# Editing a nanobody against a DUF2384 domain protein

The target is a DUF2384 domain-containing protein from Mesorhizobium sp., possibly one domain of it: MHVAAPDARQGAGQPTIPVELEAFFAVAEKWHLSTEEQITLLGSPGRSTFFKWKKEGGTPPPDTRERVSHMLGIWKSLRILFTQDERGEAWVRAKNRYFDGASALDVMLEGMSGIIRVRRYLDAQRGA

The starting binder is a nanobody: QVQLQESGGGLVQAGGSLRLSCAASGNINMILYMGWYRQAPGKEREFVASITLFGKTRYADSVKGRFTISRDNAKNTVYLQMNSLKPEDTAVYYCAVKTLDEDVTADSYPYWGQGTQVTVSS

In silico complex, binder last:
């Protein structure tokens, strides 16, 4: 719900930065994701669109925003579950018996359902 | 629903320092962005400083080197350390916070605080 906030934004330098994308790219760096892995996880935008988002920002479509939301949730869960950040970051690529020997990243690269599956798995581990 | 509470404003002589705080409370998933804006009488609101989830900071040219933004993620609080204050820094300072929304079709408008007055006398 908007309450009086729009009138406060008329000056130069007001941020409309797509902060979700900035957070995604920071996580991507921490997870050492390749360009192709990043593109796939974002819902396969064209390469020019991807690089524009990375350099200048942009307004991604709703499905990309949903993908990013789940990925940030995964990152947050790993920060909760692992006392050392680097161990949670390595977990993403580690082979995992819960995913039949695939890594969590392999599952996420399959599409939105894979991302959600990894998110749900981690949510269950936090509640167990 | 996120509520923001600014504090730390006041009257200070030129060359002095103030530290502003903004605490976010309510139903918070994840804070992606915290920032400070200011508005002097008769002027448009302008960007001052921001910090993102992973600590990337940005500053307006007019405050660079004098102001430092930081955040405490455990407390959902952002701070603005203002040093070497000038009369030109006199304004109402507003906190802005952008959270991660699960409803990605919703308006991604940031939450705003009600502001805290900073007055720098010469």
């Amino acid at each position: 719900m908007h309450v009086a906030a729009p009138d406060a934004r008329q000056g130069a330098g007001q941020p409309t930065i797509p902060v979700e994308l900035e957070a995604f790219f920071a996580v991507a760096e921490k997870w050492h994701l390749s360009t192709e892995e990043q593109i796939t996880l974002l819902g396969s935008p064209g390469r020019s669109t991807f690089f524009k988002w990375k350099k200048e920002g942009g307004t991604p479509p709703p499905d990309t925003r949903e993908r990013v939301s789940h990925m940030l949730g995964i990152w947050k869960s790993l920060r909760i579950l692992f006392t050392q950040d680097e161990r949670g970051e390595a977990w993403v690529r580690a082979k995992n018996r819960y995913f039949d020997g695939a890594s969590a990243l392999d599952v996420m690269l399959e599409g939105m359902s894979g991302i959600i599956r990894v998110r749900r798995y981690l949510d269950a581990q936090r509640g167990a | 629903q996120v509520q923001l509470q600014e504090s730390g404003g006041g009257l200070v002589q030129a060359g002095g320092s103030l530290r502003l705080s903004c605490a976010a409370s309510g139903n918070i998933n994840m804070i992606l962005y915290m920032g400070w804006y200011r508005q002097a009488p008769g002027k448009e609101r302008e960007f001052v400083a921001s910090i993102t989830l992973f600590g990337k900071t940005r500053y307006a040219d007019s405050v660079k080197g004098r102001f430092t933004i930081s955040r405490d993620n455990a407390k959902n609080t952002v701070y603005l350390q203002m040093n070497s204050l000038k009369p030109e820094d006199t304004a109402v300072y507003y906190c802005a916070v952008k959270t991660l929304d699960e409803d990605v079709t919703a308006d991604s408008y940031p939450y705003w605080g009600q502001g805290t007055q900073v007055t720098v006398s010469s």

Numbering is sequential along each chain, with no antibody scheme. All structures and outcomes here are computed predictions, and real binding may differ.

## The site

The site spans target helices around residues 19–30 and 65–76, plus the target's N-terminal stretch. The binder's CDR1 meets target Val19, Glu20, Leu72 and Lys76. In CDR2, Thr52 hydrogen-bonds to target Glu22, while Phe54 rests against target Ala23, Ala26, Val27, Lys30 and Trp75. CDR3 reaches target Arg65, Ser69 and Leu72.

Each candidate is compared with the parent sequence, the best design so far. Edited residues always belong to the binder.

## Thr52Ala, Leu53Pro, Leu100Glu, Ala106Pro

The edits are threonine 52 to alanine, leucine 53 to proline, leucine 100 to glutamate and alanine 106 to proline. Thr52 bonds to target Glu22, and Leu100 contacts target Ser69 and Leu72. Leu53 grazes target Ala23 and Trp75, as Ala106 does target Arg65.

The candidate ranks far lower, with no reliable placement on the target. Losing a hydroxyl, putting charge beside Leu72 and constraining loops with proline could each contribute.

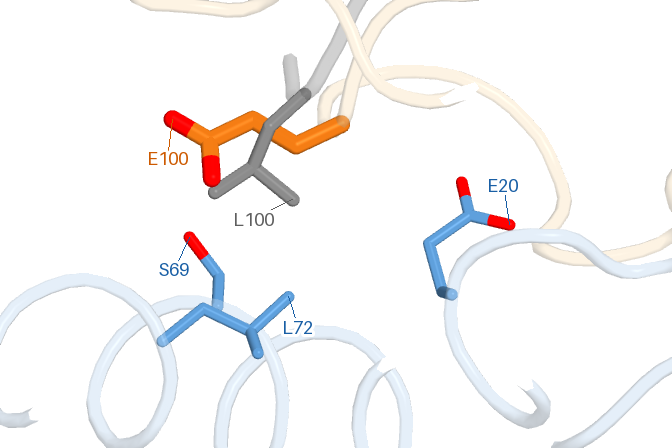
Leu100Glu laid onto the parent's pose near target Glu20, Ser69 and Leu72, with the old side chain gray, the new one orange and target residues blue. Throughout, dashed lines are the polar contacts of just the one model drawn; the text goes by what most predictions agree on, which may be fewer bonds.

## Arg58Asn, Leu100Tyr, Ala106Gly

This candidate changes arginine 58 to asparagine, leucine 100 to tyrosine and alanine 106 to glycine. Arg58 brushes target Ile17 and Glu22, Leu100 lies on target Ser69 and Leu72, and Ala106 skims target Arg65.

Predicted affinity is about the same, and the parent stays. Tyr100 keeps the leucine's partners and hydrogen-bonds to target Arg119 and the backbone of Ser69 and Gly73. Asn58 and Gly106 contribute little contact. The pose shifts, adding salt bridges but breaking backbone bonds to target Lys76 and Arg65, so gains and losses may cancel.

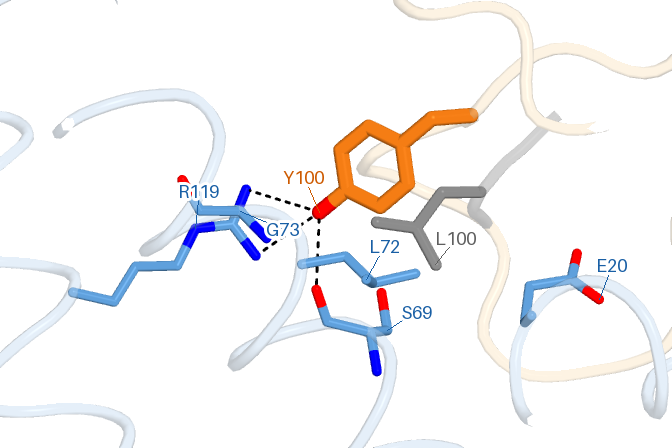
Leu100Tyr with target Glu20, Ser69, Leu72, Gly73 and Arg119.

## Leu32Val, Thr52Trp, Tyr109Arg

Here we change leucine 32 to valine, threonine 52 to tryptophan and tyrosine 109 to arginine. Leu32 covers target Val19 and Glu20, Thr52 bonds to target Glu22, and Tyr109 touches target Pro6.

The model finds binding much less likely and settles on no pose. Valine has less reach than leucine, and tryptophan may be too bulky to take the threonine's place.

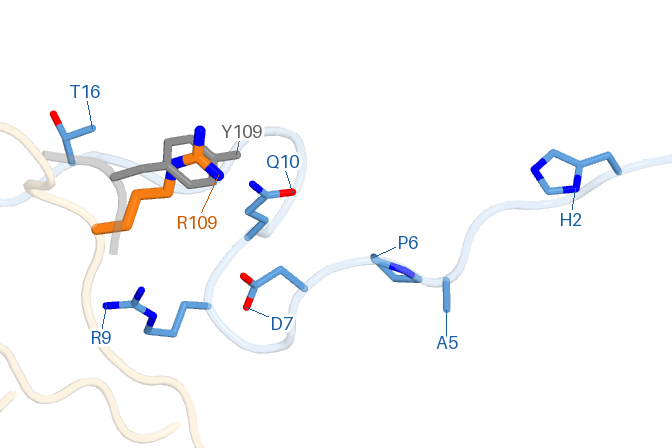
Tyr109Arg near target His2, Pro6, Asp7 and Arg9.

## Asn29Asp, Thr105Ser, Tyr109Gln

The edits are asparagine 29 to aspartate, threonine 105 to serine and tyrosine 109 to glutamine. Asn29 makes a backbone hydrogen bond with target Lys76, Thr105 grazes target Pro62, and Tyr109 meets target Pro6.

The ranking hardly moves, so the parent is retained. Asp29 keeps the bond and adds a salt bridge to Lys76. Ser105 and Gln109 find no steady partner, and a shift in pose costs binder Val104 its packing on target Arg65 and Glu66, perhaps offsetting the charge pair.

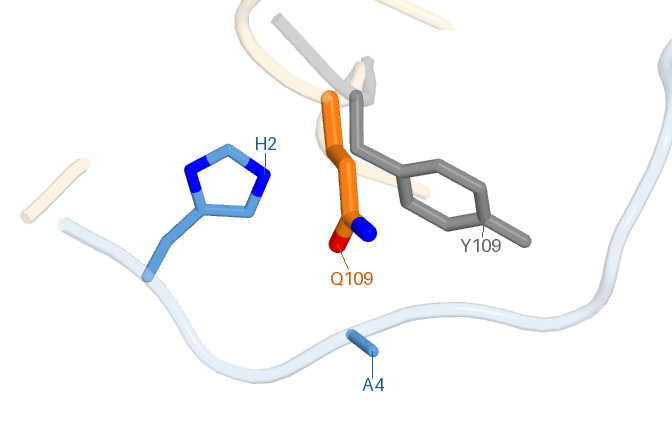
Tyr109Gln near target His2 and Ala4, with the old binder laid onto the new pose.

## Leu32Ala, Thr52Ile, Asp101Glu, Tyr109Asp

Next come leucine 32 to alanine, threonine 52 to isoleucine, aspartate 101 to glutamate and tyrosine 109 to aspartate. Their respective target partners are Val19 and Glu20, Glu22, Ser69 (lightly) and Pro6.

A far weaker binder is expected, and its position is uncertain. Isoleucine branches like threonine but lacks the hydroxyl for Glu22, while alanine offers Val19 less surface. Either may matter.

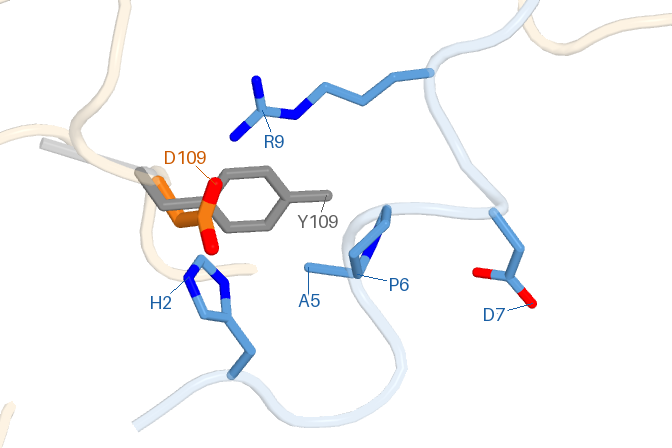
Tyr109Asp laid onto the parent's pose near target Pro6, Asp7 and Arg9.

## Tyr33Leu, Lys98Asp, Ser108Lys, Tyr109Lys

We change tyrosine 33 to leucine, lysine 98 to aspartate, serine 108 to lysine and tyrosine 109 to lysine. Tyr33 and Lys98 both touch target Val19, with Tyr33 also on target Pro15. Ser108 brushes target Arg65, and Tyr109 contacts target Pro6.

Predicted affinity is lower. In a shifted pose, Leu33 meets target Ala8, Arg9 and Val19, and neither new lysine has a steady contact. Asp98 lies close to target Asp7, so repulsion is a plausible cost.

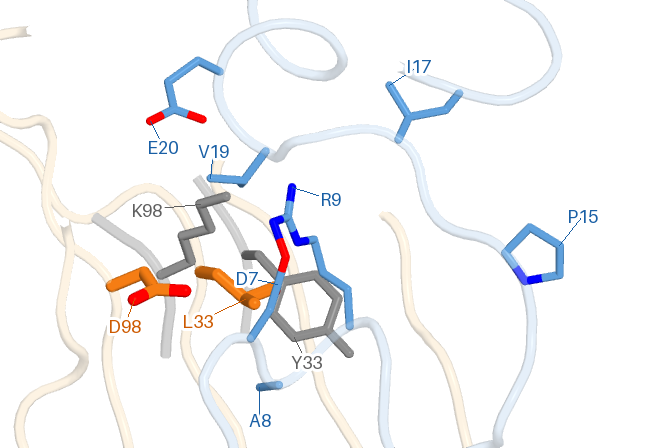
Tyr33Leu and Lys98Asp with target Asp7, Ala8, Arg9, Pro15 and Val19.

## Met30Val, Leu100Tyr, Pro110Tyr

The edits are methionine 30 to valine, leucine 100 to tyrosine and proline 110 to tyrosine. Met30 sits on target Leu72 and Lys76, Leu100 on target Ser69 and Leu72, and Pro110 has no steady partner.

This candidate is expected to be a much stronger binder and becomes the parent sequence, with all three edits. Val30 keeps its partners, Tyr100 adds target Glu20, and Tyr110 lies against target Ala5 and Pro6. The pose shifts: binder Val104 leaves target Arg65 and Glu66, while binder Ser108 gains a hydrogen bond to Glu20.

Aromatic rings pack well against proline, so Tyr110 may help hold the target's N-terminal stretch. Tyr100 brought no net gain with different companions earlier, and no edit can be credited alone.

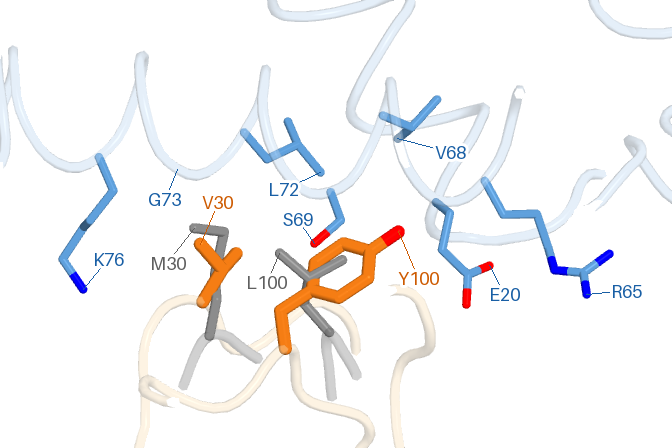
Leu100Tyr and Met30Val with target Glu20, Ser69, Leu72 and Lys76.

## Leu53Val, Asp103Ile, Tyr110Leu

This candidate changes leucine 53 to valine, aspartate 103 to isoleucine and tyrosine 110 to leucine. In the new parent, Leu53 presses on target Trp75, Asp103 has no lasting contact, and Tyr110 covers target Ala5 and Pro6.

It ranks far lower and has no dependable pose. Smaller side chains at 53 and 110 may fall short of their nonpolar partners.

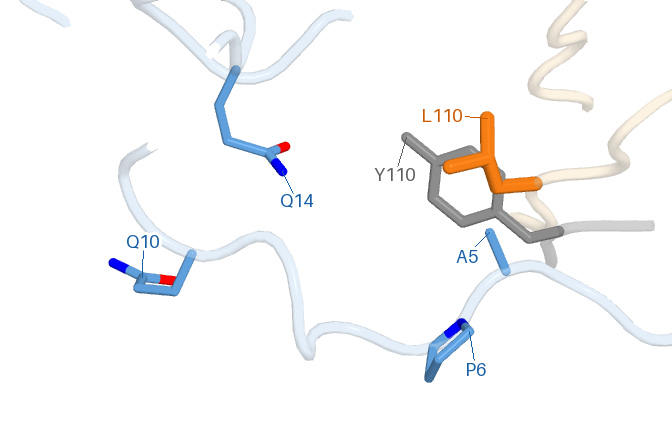
Tyr110Leu near target Ala5, Pro6, Gln10 and Gln14.

## Val30Arg, Tyr33Phe, Asp101Asn

The edits are valine 30 to arginine, tyrosine 33 to phenylalanine and aspartate 101 to asparagine. Val30 contacts target Leu72 and Lys76, Tyr33 contacts target Val19, and Asp101 has no steady partner.

Binding becomes much less likely, by the model, which cannot place the nanobody confidently. Arginine beside Lys76 could bring repulsion, though the missing Tyr33 hydroxyl may also count.

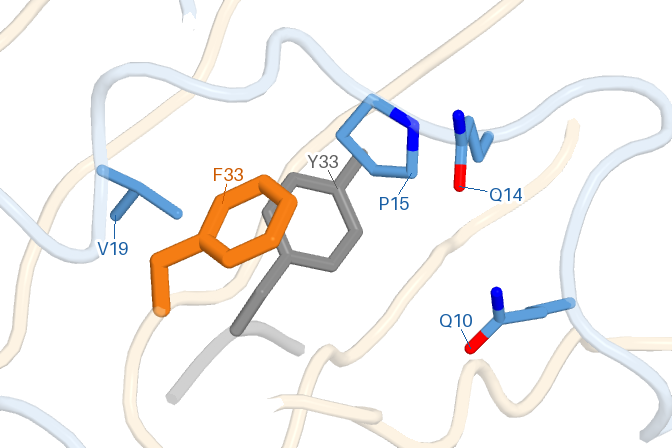
Tyr33Phe near target Gln10, Gln14, Pro15 and Val19.

## Leu53Glu, Tyr109Phe, Tyr110Val

Here we change leucine 53 to glutamate, tyrosine 109 to phenylalanine and tyrosine 110 to valine. These residues rest on target Trp75, His2, and Ala5 with Pro6, respectively.

Predicted affinity is far lower, and no clear complex emerges. A carboxylate is probably a poor partner for the Trp75 ring, and valine lacks the broad face of Tyr110.

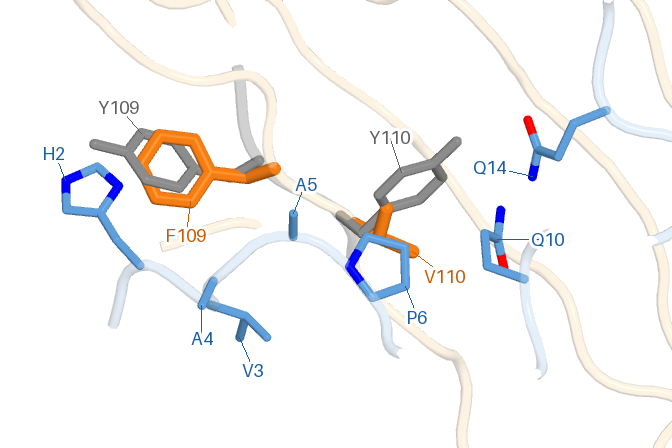
Tyr110Val and Tyr109Phe laid onto the parent's pose near target His2, Ala5 and Pro6.

## Tyr33Pro, Asp107His, Tyr109Ile

The edits are tyrosine 33 to proline, aspartate 107 to histidine and tyrosine 109 to isoleucine. Tyr33 touches target Val19, Asp107 forms a salt bridge with target Arg65, and Tyr109 touches target His2.

The candidate falls far down the ranking, its pose unresolved. Histidine removes the negative charge facing Arg65, and proline may distort the binder's backbone.

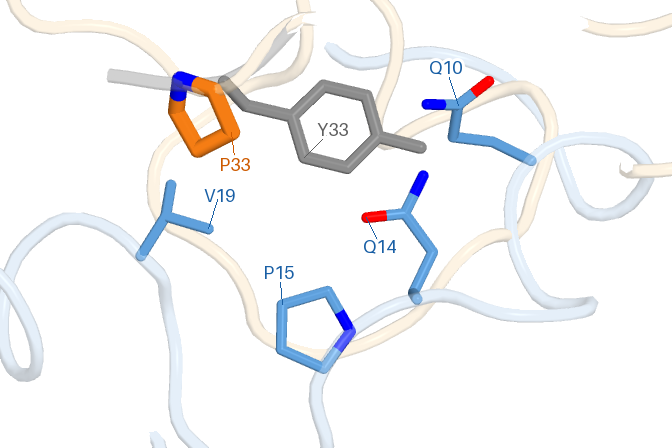
Tyr33Pro laid onto the parent's pose near target Pro15 and Val19.

## Tyr33Arg, Tyr100Arg, Tyr109Phe

We change tyrosine 33 to arginine, tyrosine 100 to arginine and tyrosine 109 to phenylalanine. Tyr33 meets target Val19, Tyr100 meets target Glu20, Ser69 and Leu72, and Tyr109 meets target His2.

Much weaker binding is expected, with no trustworthy pose. Although Glu20 is nearby, the arginines would bring charge against nonpolar Val19 and Leu72, which is probably costly.

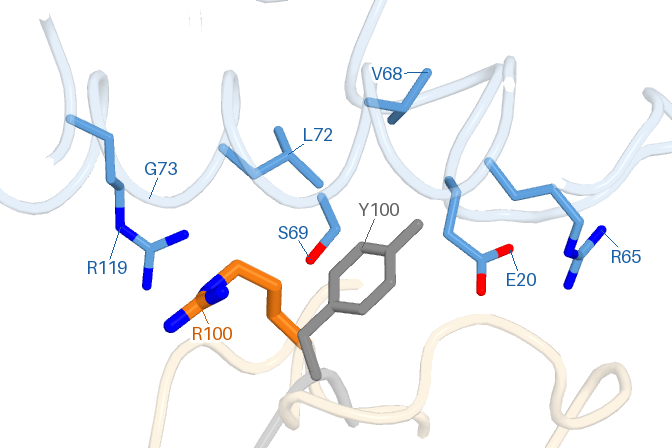
Tyr100Arg with target Glu20, Arg65, Ser69, Leu72 and Arg119.

## Thr52His, Leu53Met, Asp103Asn, Tyr109His

The edits are threonine 52 to histidine, leucine 53 to methionine, aspartate 103 to asparagine and tyrosine 109 to histidine. Thr52 bonds to target Glu22, Leu53 and Tyr109 lie on target Trp75 and His2 respectively, and Asp103 has no steady partner.

The model rates this candidate far less likely to bind and leaves its placement uncertain. Histidine can donate a hydrogen bond, but its ring may not fit where a small hydroxyl does.

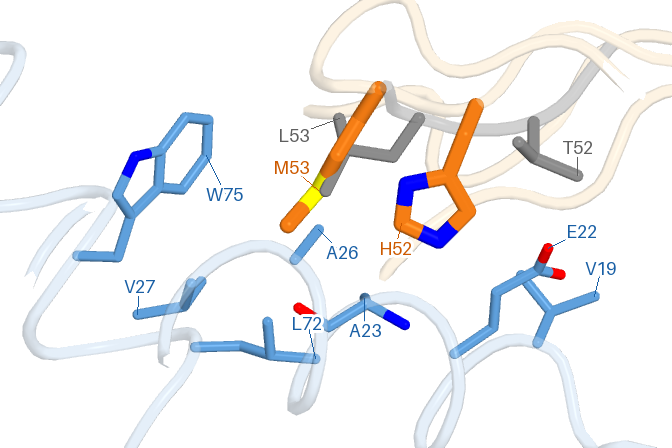
Thr52His and Leu53Met near target Glu22, Ala23 and Trp75.

## Asn29Asp, Ala106Gly, Asp107Glu, Tyr109Gln

This candidate changes asparagine 29 to aspartate, alanine 106 to glycine, aspartate 107 to glutamate and tyrosine 109 to glutamine. Asn29 has its backbone bond to target Lys76, Ala106 touches target Glu66, Asp107 pairs with target Arg65, and Tyr109 touches target His2.

Predicted affinity is higher, and all four edits enter the parent sequence. Asp29 keeps its bond and gains a salt bridge to target Arg119. Gly106 makes a backbone hydrogen bond with target Ser69, and the longer Glu107 both pairs with Arg65 and lies along it. Gln109 only skims His2, and binder Tyr100 loses target Glu20.

Better pairing with the arginines may explain the gain. However, Asp29, Gly106 and Gln109 each appeared in candidates that ranked level, so context probably matters.

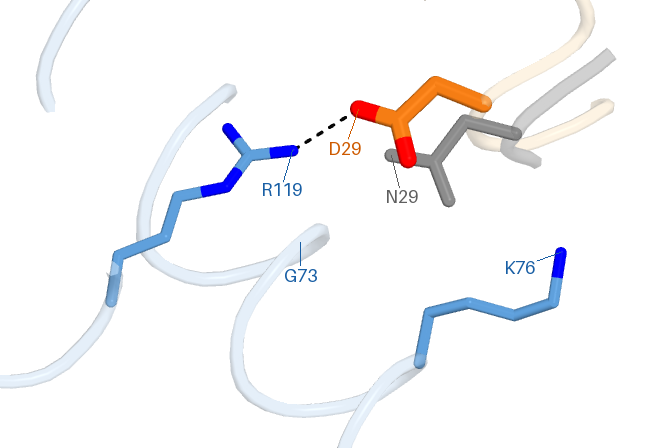
Asn29Asp with target Gly73, Lys76 and Arg119.

## Val30Ile, Tyr33Leu, Tyr100Leu, Tyr110Thr

The edits are valine 30 to isoleucine, tyrosine 33 to leucine, tyrosine 100 to leucine and tyrosine 110 to threonine. Their respective target partners are Leu72 and Lys76, Val19, Ser69 and Leu72, and Ala5.

The candidate ranks far lower. Ile30, Leu33 and Leu100 keep the same partners, but Thr110 has none, and binder Glu107 no longer packs along target Arg65. Binder Asp29 and Lys98 gain contacts with target Lys76 and Val19. These changes do not fully explain so large a drop, though the lost aromatic surface may contribute.

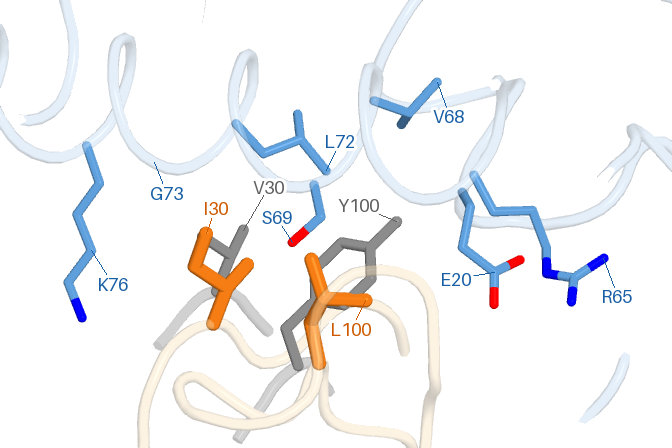
Tyr100Leu and Val30Ile with target Ser69, Leu72 and Lys76.

## What this target wants from a binder

The best design overall carries Asp29, Val30, Tyr100, Gly106, Glu107, Gln109 and Tyr110. It ranks far above the start, with a confidently predicted interface.

Its sequence is: QVQLQESGGGLVQAGGSLRLSCAASGNIDVILYMGWYRQAPGKEREFVASITLFGKTRYADSVKGRFTISRDNAKNTVYLQMNSLKPEDTAVYYCAVKTYDEDVTGESQYYWGQGTQVTVSS

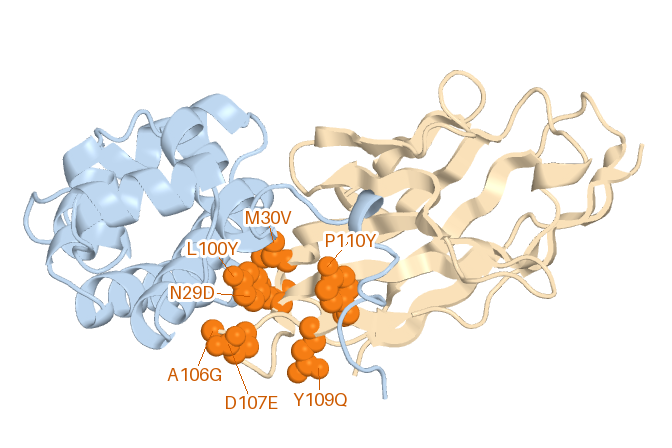
The final complex, with the target pale blue, the binder pale orange and side chains that differ from the start as orange spheres.

The predictions favor nonpolar cover of the target's helices: binder Val30 and Tyr100 on Leu72, Leu32 and Tyr33 on Val19, and Leu53 on Trp75. Binder Phe54 also spans a broad patch there, but is never varied. At the target's N-terminal stretch, they favor a tyrosine at binder position 110 against Ala5, while position 109 can do without its ring.

The favored polar pairs are binder Thr52 with target Glu22, binder Lys98 and Ser108 with target Glu20, and acidic residues at binder positions 29 and 107 with target Arg119 and Arg65. Binder Gly106 adds a backbone bond to target Ser69.

The predictions argue against charge at binder positions 30, 33, 53 and 100, and against an acid at 98. Every candidate replacing Leu32, Tyr33, Thr52, Leu53 or Tyr110 ranks lower. Because edits always come in groups, these preferences remain inferences about individual positions.